# Antibody variants against a Clostridium multi-ubiquitin domain-containing protein

The starting design is an antibody Fv that sits across a loop and neighboring strands of its target, a multi-ubiquitin domain-containing protein from Clostridium.

Target sequence: MDQTKSYVFRIVRDSSESADSGEHKIESAKIGILEGTTLKDIPTGTTIEQLKKALTVSKGANIHFVKKNEQDTPEIKDLTELVTDEMEIVVESGTQTVYTIEII

Starting design: VH: QVQLVESGGGVVRPGRSLRLSCAASGFTFSDYEMNWVRQAPGKGLEWVAYISTNGDFTYYRDSVKGRFTISRDDSKNTLYLQMNSLRTEDTAVYYCAREVSSKERWRRRYVYLDVWGLGTTVTVSS VL: DIVMTQSPLSLSVTPGEPASISCRSSQSLVSPDGNNLLDWYLQKPGHSPQLLIYLASNRFSGVPDRFSGSGSGTEYTLKISRVEAEDVGVYYCMQTRKRPLTFGQGTKLEIK

Here is the predicted structure of the unmutated complex.
Amino acid sequence: MDQTKSYVFRIVRDSSESADSGEHKIESAKIGILEGTTLKDIPTGTTIEQLKKALTVSKGANIHFVKKNEQDTPEIKDLTELVTDEMEIVVESGTQTVYTIEII
Amino acid sequence: QVQLVESGGGVVRPGRSLRLSCAASGFTFSDYEMNWVRQAPGKGLEWVAYISTNGDFTYYRDSVKGRFTISRDDSKNTLYLQMNSLRTEDTAVYYCAREVSSKERWRRRYVYLDVWGLGTTVTVSS
Amino acid sequence: DIVMTQSPLSLSVTPGEPASISCRSSQSLVSPDGNNLLDWYLQKPGHSPQLLIYLASNRFSGVPDRFSGSGSGTEYTLKISRVEAEDVGVYYCMQTRKRPLTFGQGTKLEIK
Repeated sequence: MDQTKSYVFRIVRDSSESADSGEHKIESAKIGILEGTTLKDIPTGTTIEQLKKALTVSKGANIHFVKKNEQDTPEIKDLTELVTDEMEIVVESGTQTVYTIEII
Repeated sequence: QVQLVESGGGVVRPGRSLRLSCAASGFTFSDYEMNWVRQAPGKGLEWVAYISTNGDFTYYRDSVKGRFTISRDDSKNTLYLQMNSLRTEDTAVYYCAREVSSKERWRRRYVYLDVWGLGTTVTVSS
Repeated sequence: DIVMTQSPLSLSVTPGEPASISCRSSQSLVSPDGNNLLDWYLQKPGHSPQLLIYLASNRFSGVPDRFSGSGSGTEYTLKISRVEAEDVGVYYCMQTRKRPLTFGQGTKLEIK
């Protein structure tokens, strides 16, 4: 399966809630390869739940899966949905990092 | 007074490089996402590139990906566009534009481009 | 990419008369929260663009109330109730629903 995708990282500036904001990133991944703000080589058939469980985020940060390239996109709530290359990951704790997902 | 002033345009041959600068004043530059928009002679507006606050995210129109690099130096209140491998179709006036977005925790509900620079002209001809 | 189509591409108006400019998108510009993600810009001769309307219908600060925007979904309209000489220029709609941001082709407004 050659369905590897790269994501563009997005950092949202919102300093109003997070005067002491720490890191807001993916620290490690048990599946895939984390390169900067790109998460590569995610197996086809991986659910959002499985990927969230495989990721370690910064202490106190929240992680959201959203459709990419869309303004005002709500978080995908159904954790049984498969991760696709039309999604991105937002990690935030008052500020945010957006992670791309590459499917293989 | 909120202001954006572009510089660095010129006349170059195809395949050459130019670096555009956009100097910002009168506002807290680091709080705003920034865009480049261009306008070919006698043509309409065309979005080129976007950069987030902190510079961590960039997006490009397909025709410039791999050739153009948007960057920012918040300590100098300056936005940049490095343009490599220039082509005749890159000939345009280049504007920088400040993006305003509604802030809602981690979601941006809407955006608009409220401050535009004066423009700098890039001509790519043999 | 979302294609934005303006009509007319040019119009000539007697001072004091109304003008109407249409903008149609190839996809809905309605966000999940019901916002119409369309802005209008004016580029006066020899100048850079300036924002007139955001979210389809909100006048930007300093824009005269003779400018109004309306529409939803895929069809949007900018109206000028009484055209003045200072309104001459090219009007652009721009969608912000999806990247890449895209503009209409422009509508040139002239005075008869």

Numbering is sequential along each chain; antibody residues are marked VH or VL, and unmarked residues belong to the target. CDR-H3, CDR-L1 and CDR-L3 gather around the acidic loop from Asn69 to Glu75. VH Trp106 lies against His64, Val66, Glu75, Val90 and Glu92, while CDR-H2 reaches Val98.

All structures and outcomes here are computed predictions, and real binding may differ. Each candidate is compared with its parent, the best design up to that point.

## 1. VH p.Phe57Thr

VH Phe57 in CDR-H2 rests against Val98 on a target strand. What happens when threonine replaces it?

The mutation is predicted to improve binding and is carried forward. Threonine still meets Val98 as the antibody repositions, suggesting that a compact side chain fits here more easily than an aromatic ring.

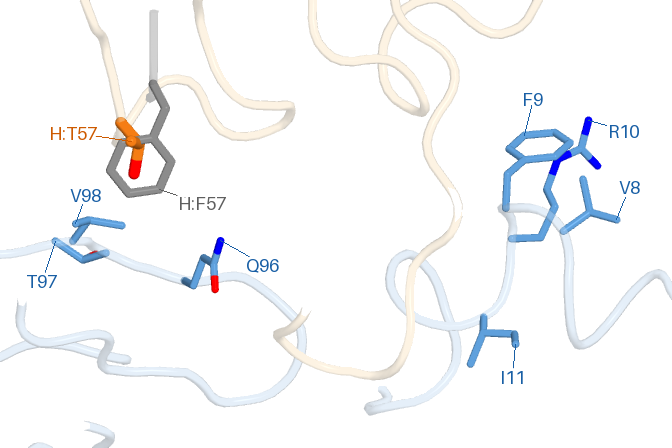
VH p.Phe57Thr near Arg10, Gln96, Thr97 and Val98, with the old side chain gray, the new one orange and target residues blue. The close-ups each come from a single predicted structure, whose polar contacts are dashed; the text goes by what most predictions agree on, which may be fewer bonds.

## 2. VH p.Arg105Gly

In the new parent, VH Arg105 of CDR-H3 forms a salt bridge with Glu92. How does glycine compare?

The predicted effect is positive, and this candidate becomes the parent. Glycine makes no lasting target contact, VH Arg108 loses its backbone hydrogen bond to Gln71, and VH Arg109 loses its packing against Asp72. These losses do not explain the gain; perhaps glycine's flexibility lets the loop settle better.

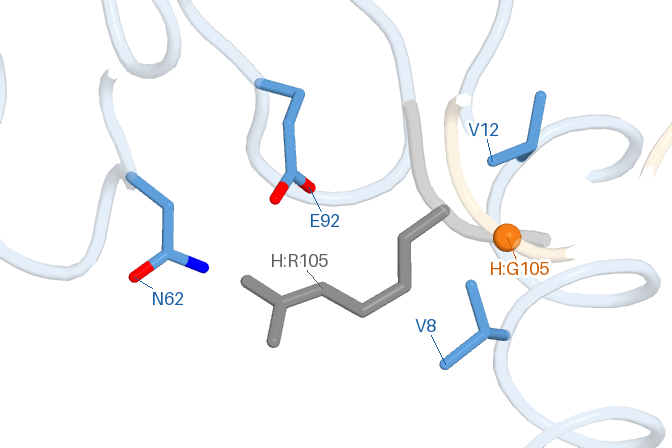
VH p.Arg105Gly with Val8, Val12, Asn62 and Glu92.

## 3. VH p.Ser102Glu

VH Ser102 in CDR-H3 has no consistent target partner. Does a negative charge here matter?

Predicted binding is essentially unchanged, so the parent stays. Glutamate finds no partner either. Elsewhere, VH Tyr59 gains a hydrogen bond to Glu88, while those from VH Asn54 to Thr95 and VH Asp56 to His24 disappear.

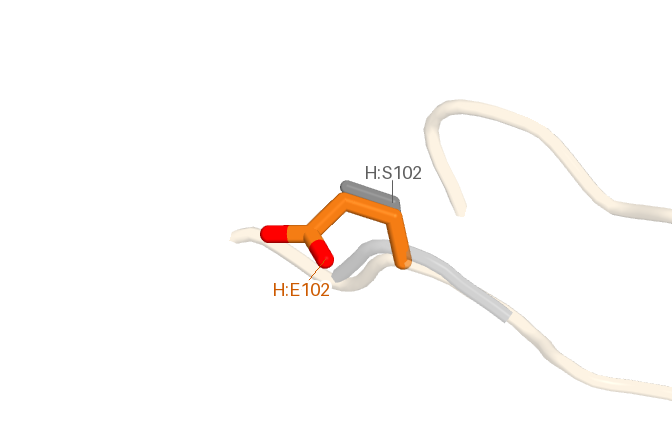
VH p.Ser102Glu, with no target residue near enough to show.

## 4. VH p.Asn54Gln

VH Asn54 in CDR-H2 hydrogen-bonds to Thr95 and the backbone of Gln96. What does a longer amide do?

The calculation shows little preference, and asparagine stays. Glutamine rests against Thr95 without either bond. VH Asp56 trades His24 for Thr97 and VH Tyr59 bonds to Glu88, which may compensate.

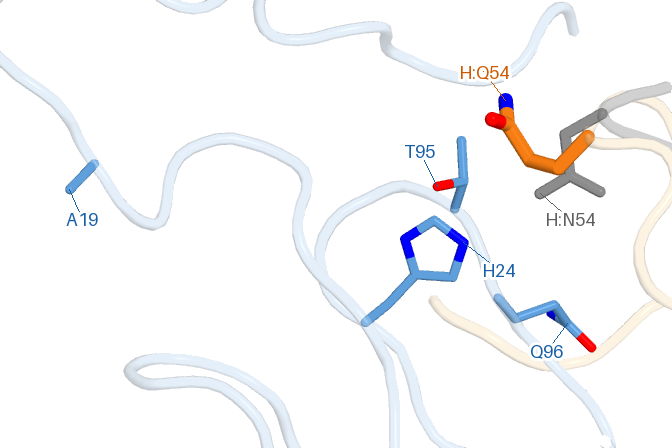
VH p.Asn54Gln with Ala19, His24, Thr95 and Gln96.

## 5. VL p.Arg99Glu

VL Arg99 in CDR-L3 holds Asn69 through packing and hydrogen bonds, and forms a salt bridge with Glu88. What follows from reversing its charge?

This is expected to hurt severely, and the mutation is dropped. The antibody can no longer be placed reliably, so its new contacts are unknown. Repulsion from Glu88 and the acidic loop is a plausible cause.

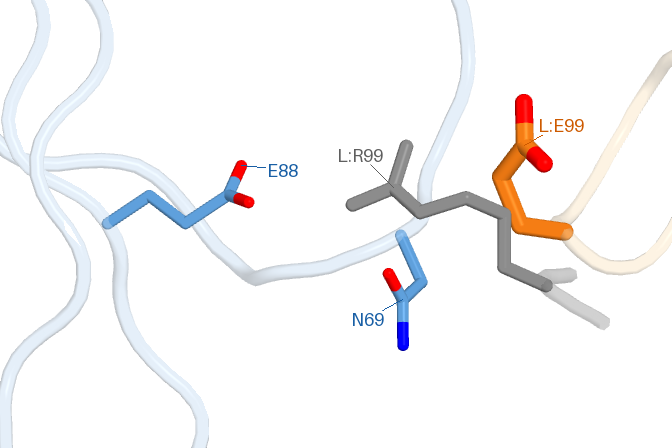
VL p.Arg99Glu with Asn69 and Glu88.

## 6. VH p.Val111Leu

VH Val111 in CDR-H3 only grazes Gln71. How does the larger leucine fare?

The predicted effect is neutral, leaving valine in place. Leucine meets Gln71 just as lightly, so its extra carbon apparently adds little packing.

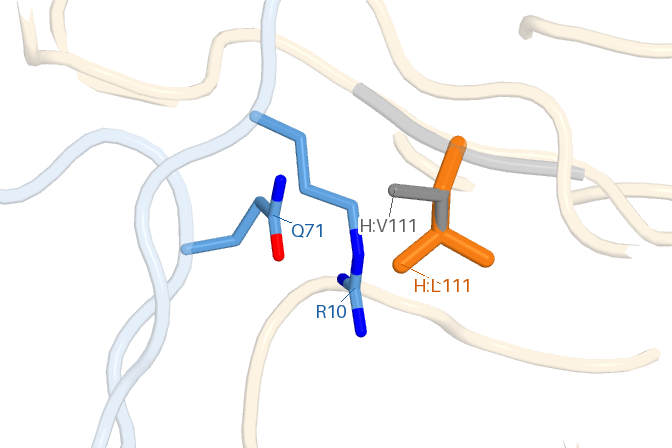
VH p.Val111Leu with Arg10 and Gln71, the parent overlaid on the new pose.

## 7. VH p.Ser30Asp

VH Ser30 in CDR-H1 makes no sustained contact with the target. What does aspartate change?

Predicted binding stays about level, and serine remains. Aspartate also has no regular partner, probably because this position lies outside the interface.

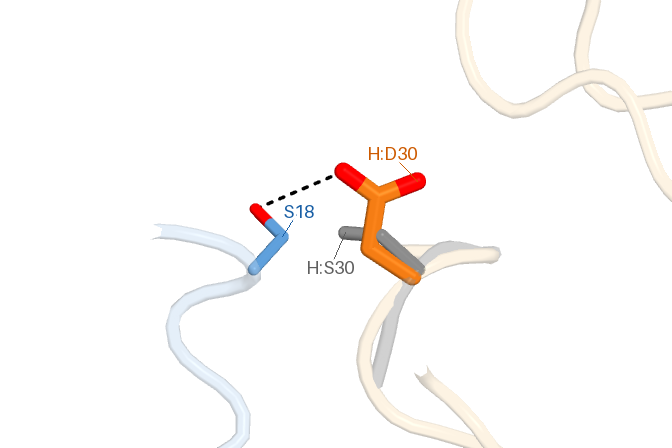
VH p.Ser30Asp near Ser18, the parent overlaid on the new pose.

## 8. VH p.Ser30Gly

What if the same unengaged VH Ser30 becomes glycine?

The candidate is neither favored nor disfavored by the calculation and is set aside. Glycine does not engage the target either, consistent with a position where the side chain matters little.

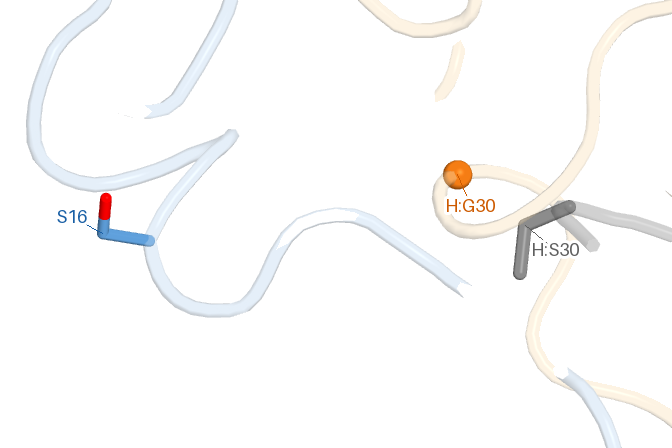
VH p.Ser30Gly near Ser16.

## 9. VH p.Asp31Thr

VH Asp31 in CDR-H1 brushes Arg13. How does uncharged threonine compare?

No clear change in binding is predicted, so aspartate stays. Threonine skims Arg13 and Glu17, contacts that seem too light to matter.

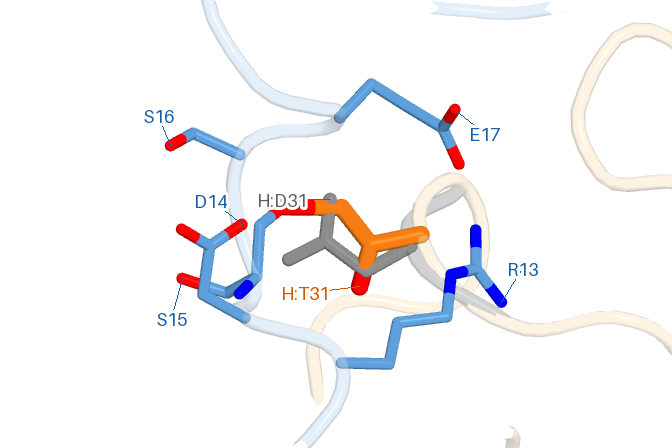
VH p.Asp31Thr beside Arg13 through Glu17, the parent overlaid on the new pose.

## 10. VL p.Pro32Ser

VL Pro32 in CDR-L1 nestles against Asp72 and Pro74. What comes of exchanging it for serine?

The predicted effect is negligible, and proline is retained. Serine keeps the Pro74 contact and hydrogen-bonds to Asp72, while CDR-L3 adds contacts with Gln71. However, Asp72 loses backbone hydrogen bonds with VH Arg108 and VL Asp33 and its salt bridge with VH Arg109, so gains and losses may cancel.

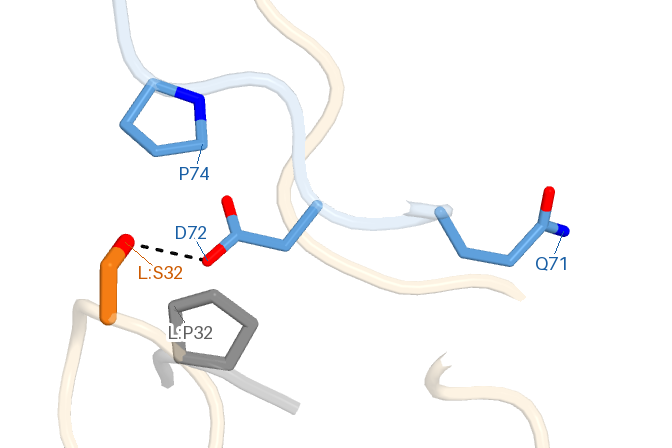
VL p.Pro32Ser with Gln71, Asp72 and Pro74.

## 11. VH p.Asn54Asp

VH Asn54 still bonds to Thr95 and the Gln96 backbone. What happens when its amide becomes an acid?

Predicted binding is about the same, and the parent stands. Aspartate keeps a hydrogen bond to Thr95, while VH Thr57 takes over bonding to the Gln96 backbone. Together with the glutamine result, this suggests that CDR-H2 has several comparable arrangements.

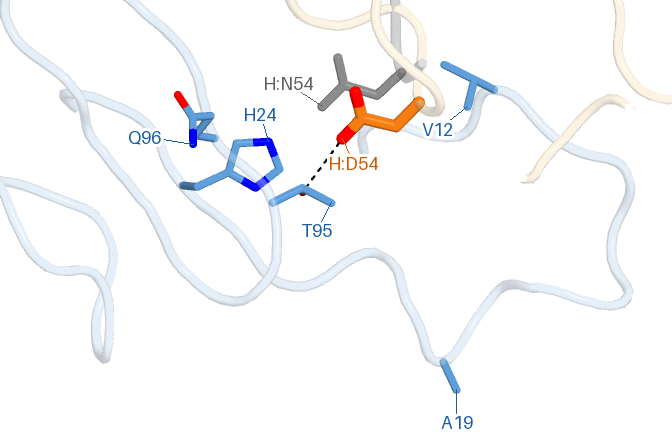
VH p.Asn54Asp with His24, Thr95 and Gln96.

## 12. VH p.Glu104Tyr

VH Glu104 in CDR-H3 lacks a stable target contact. Does an aromatic ring make a difference?

It is expected neither to help nor to hurt, and is not kept. Tyrosine likewise stays unengaged, which probably explains the result. Elsewhere, VH Tyr59 bonds to Glu88, and VH Arg109 exchanges its Asp72 salt bridge for simple packing.

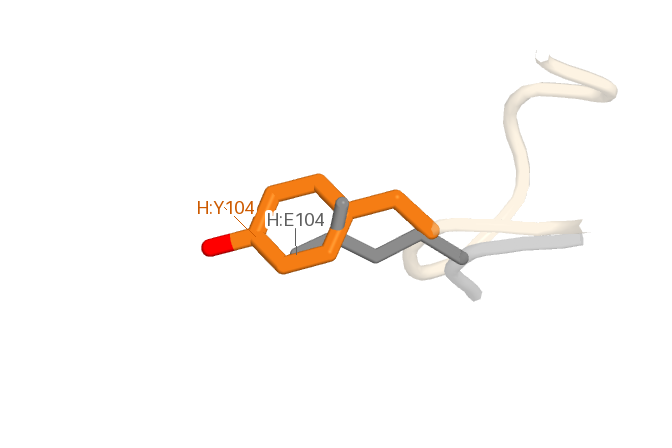
VH p.Glu104Tyr, the parent overlaid on the new pose, with no target residue in range.

## 13. VL p.Asp33Ser

VL Asp33 in CDR-L1 hydrogen-bonds through its backbone to Asp72, with the two carboxylates close together. What does serine do here?

The mutation is favored by the calculation and joins the parent. Serine preserves the backbone bond and adds a side-chain hydrogen bond to Asp72, so it likely replaces repulsion with attraction. The accompanying CDR-H2 changes match those of the neutral candidate 3, making them a less likely cause.

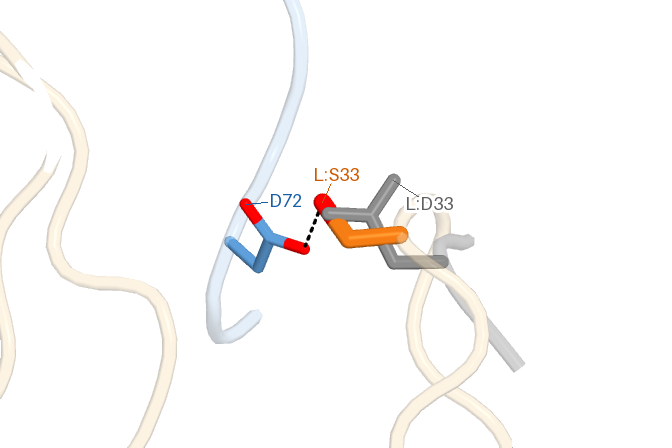
VL p.Asp33Ser beside Asp72.

## 14. VH p.Arg107Ser

VH Arg107 in CDR-H3 lies against Asp72 and Pro74, forming a salt bridge with Asp72 and a hydrogen bond to its backbone. How does serine fare in its place?

It is predicted to impair binding greatly, so arginine stays. Serine makes only glancing contact with Asp72 and Thr73, and presumably lacks the reach and charge to hold this loop.

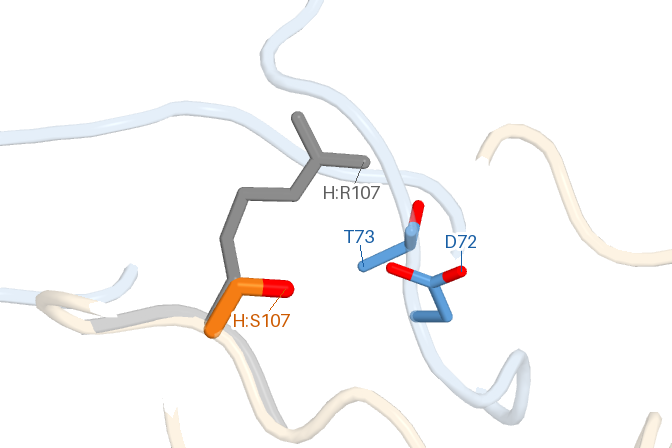
VH p.Arg107Ser with Asp72 and Thr73, the parent overlaid on the new pose.

## 15. VL p.Lys98Arg

VL Lys98 in CDR-L3 leans on Glu70 and forms a salt bridge with it. What changes with arginine?

Predicted binding is effectively unchanged, and lysine remains. Arginine makes the same contacts, suggesting that either long, positive side chain serves.

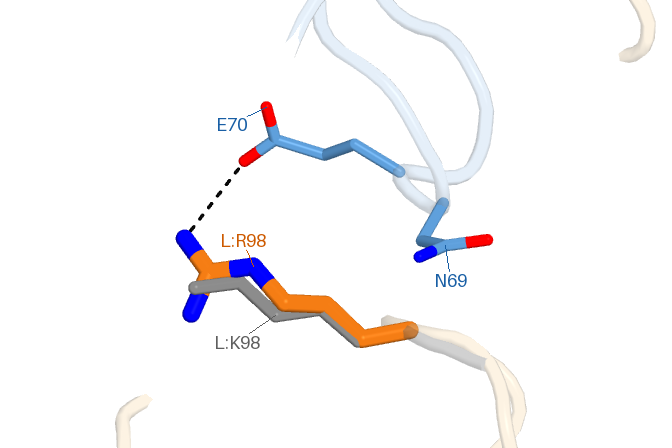
VL p.Lys98Arg with Asn69 and Glu70, the parent overlaid on the new pose.

## 16. VL p.Asn36Ser

VL Asn36 in CDR-L1 has no persistent contact with the target. What is the effect of the smaller serine?

The calculation rates the two about equally, so the parent is kept. Serine also goes without a partner, which probably accounts for the tie.

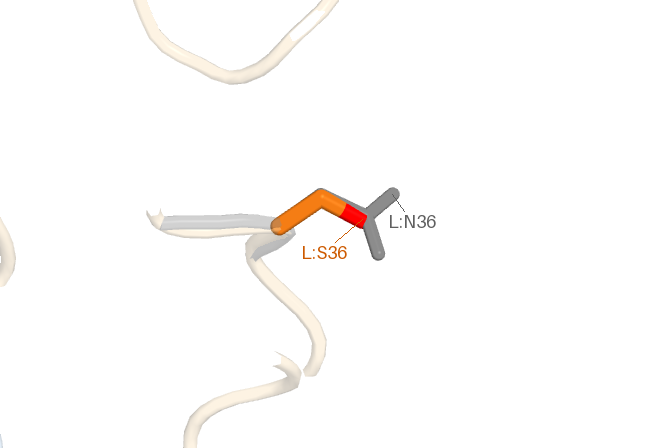
VL p.Asn36Ser, the parent overlaid on the new pose, with no target residue close enough to appear.

## 17. VL p.Phe60Leu

VL Phe60 in CDR-L2 just reaches Gln3. How does leucine compare?

The predicted effect is neutral, and phenylalanine stays. Leucine has no lasting target contact, and VH Tyr59 loses its bond to Glu88; neither interaction appears essential.

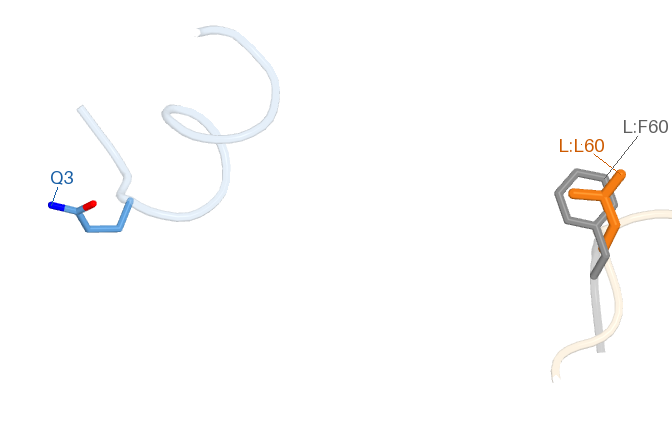
VL p.Phe60Leu near Gln3.

## The best design and what the target wants

Candidate 13 is the best overall, combining VH p.Phe57Thr, VH p.Arg105Gly and VL p.Asp33Ser. Its predicted binding is greatly improved over the start, although its interface is modelled with only moderate confidence.

Final design: VH: QVQLVESGGGVVRPGRSLRLSCAASGFTFSDYEMNWVRQAPGKGLEWVAYISTNGDTTYYRDSVKGRFTISRDDSKNTLYLQMNSLRTEDTAVYYCAREVSSKEGWRRRYVYLDVWGLGTTVTVSS VL: DIVMTQSPLSLSVTPGEPASISCRSSQSLVSPSGNNLLDWYLQKPGHSPQLLIYLASNRFSGVPDRFSGSGSGTEYTLKISRVEAEDVGVYYCMQTRKRPLTFGQGTKLEIK

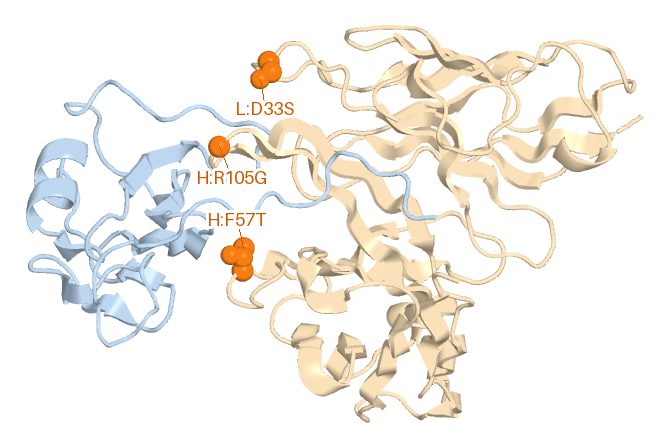
The final complex, with the target pale blue, the antibody pale orange and side chains that differ from the start as orange spheres.

The predictions favor positive charges and hydrogen-bond donors around the target's acidic loop. Arginine is strongly preferred over serine at VH 107, facing Asp72, and over glutamate at VL 99, facing Asn69. Either lysine or arginine suits VL 98 opposite Glu70, and a small, neutral donor suits VL 33. In the model, VH Trp106 covers the neighboring strands while VH Arg109 and VL Arg97 add salt bridges, though no candidate tests these residues.

Beyond that loop, the calculation prefers compact threonine at VH 57 against Val98 and glycine at VH 105, even at the cost of a salt bridge. Mutations at positions with little target contact make little predicted difference. The changes to avoid are acidic side chains facing Asp72 or Glu88, and loss of the long, positive side chain at VH 107.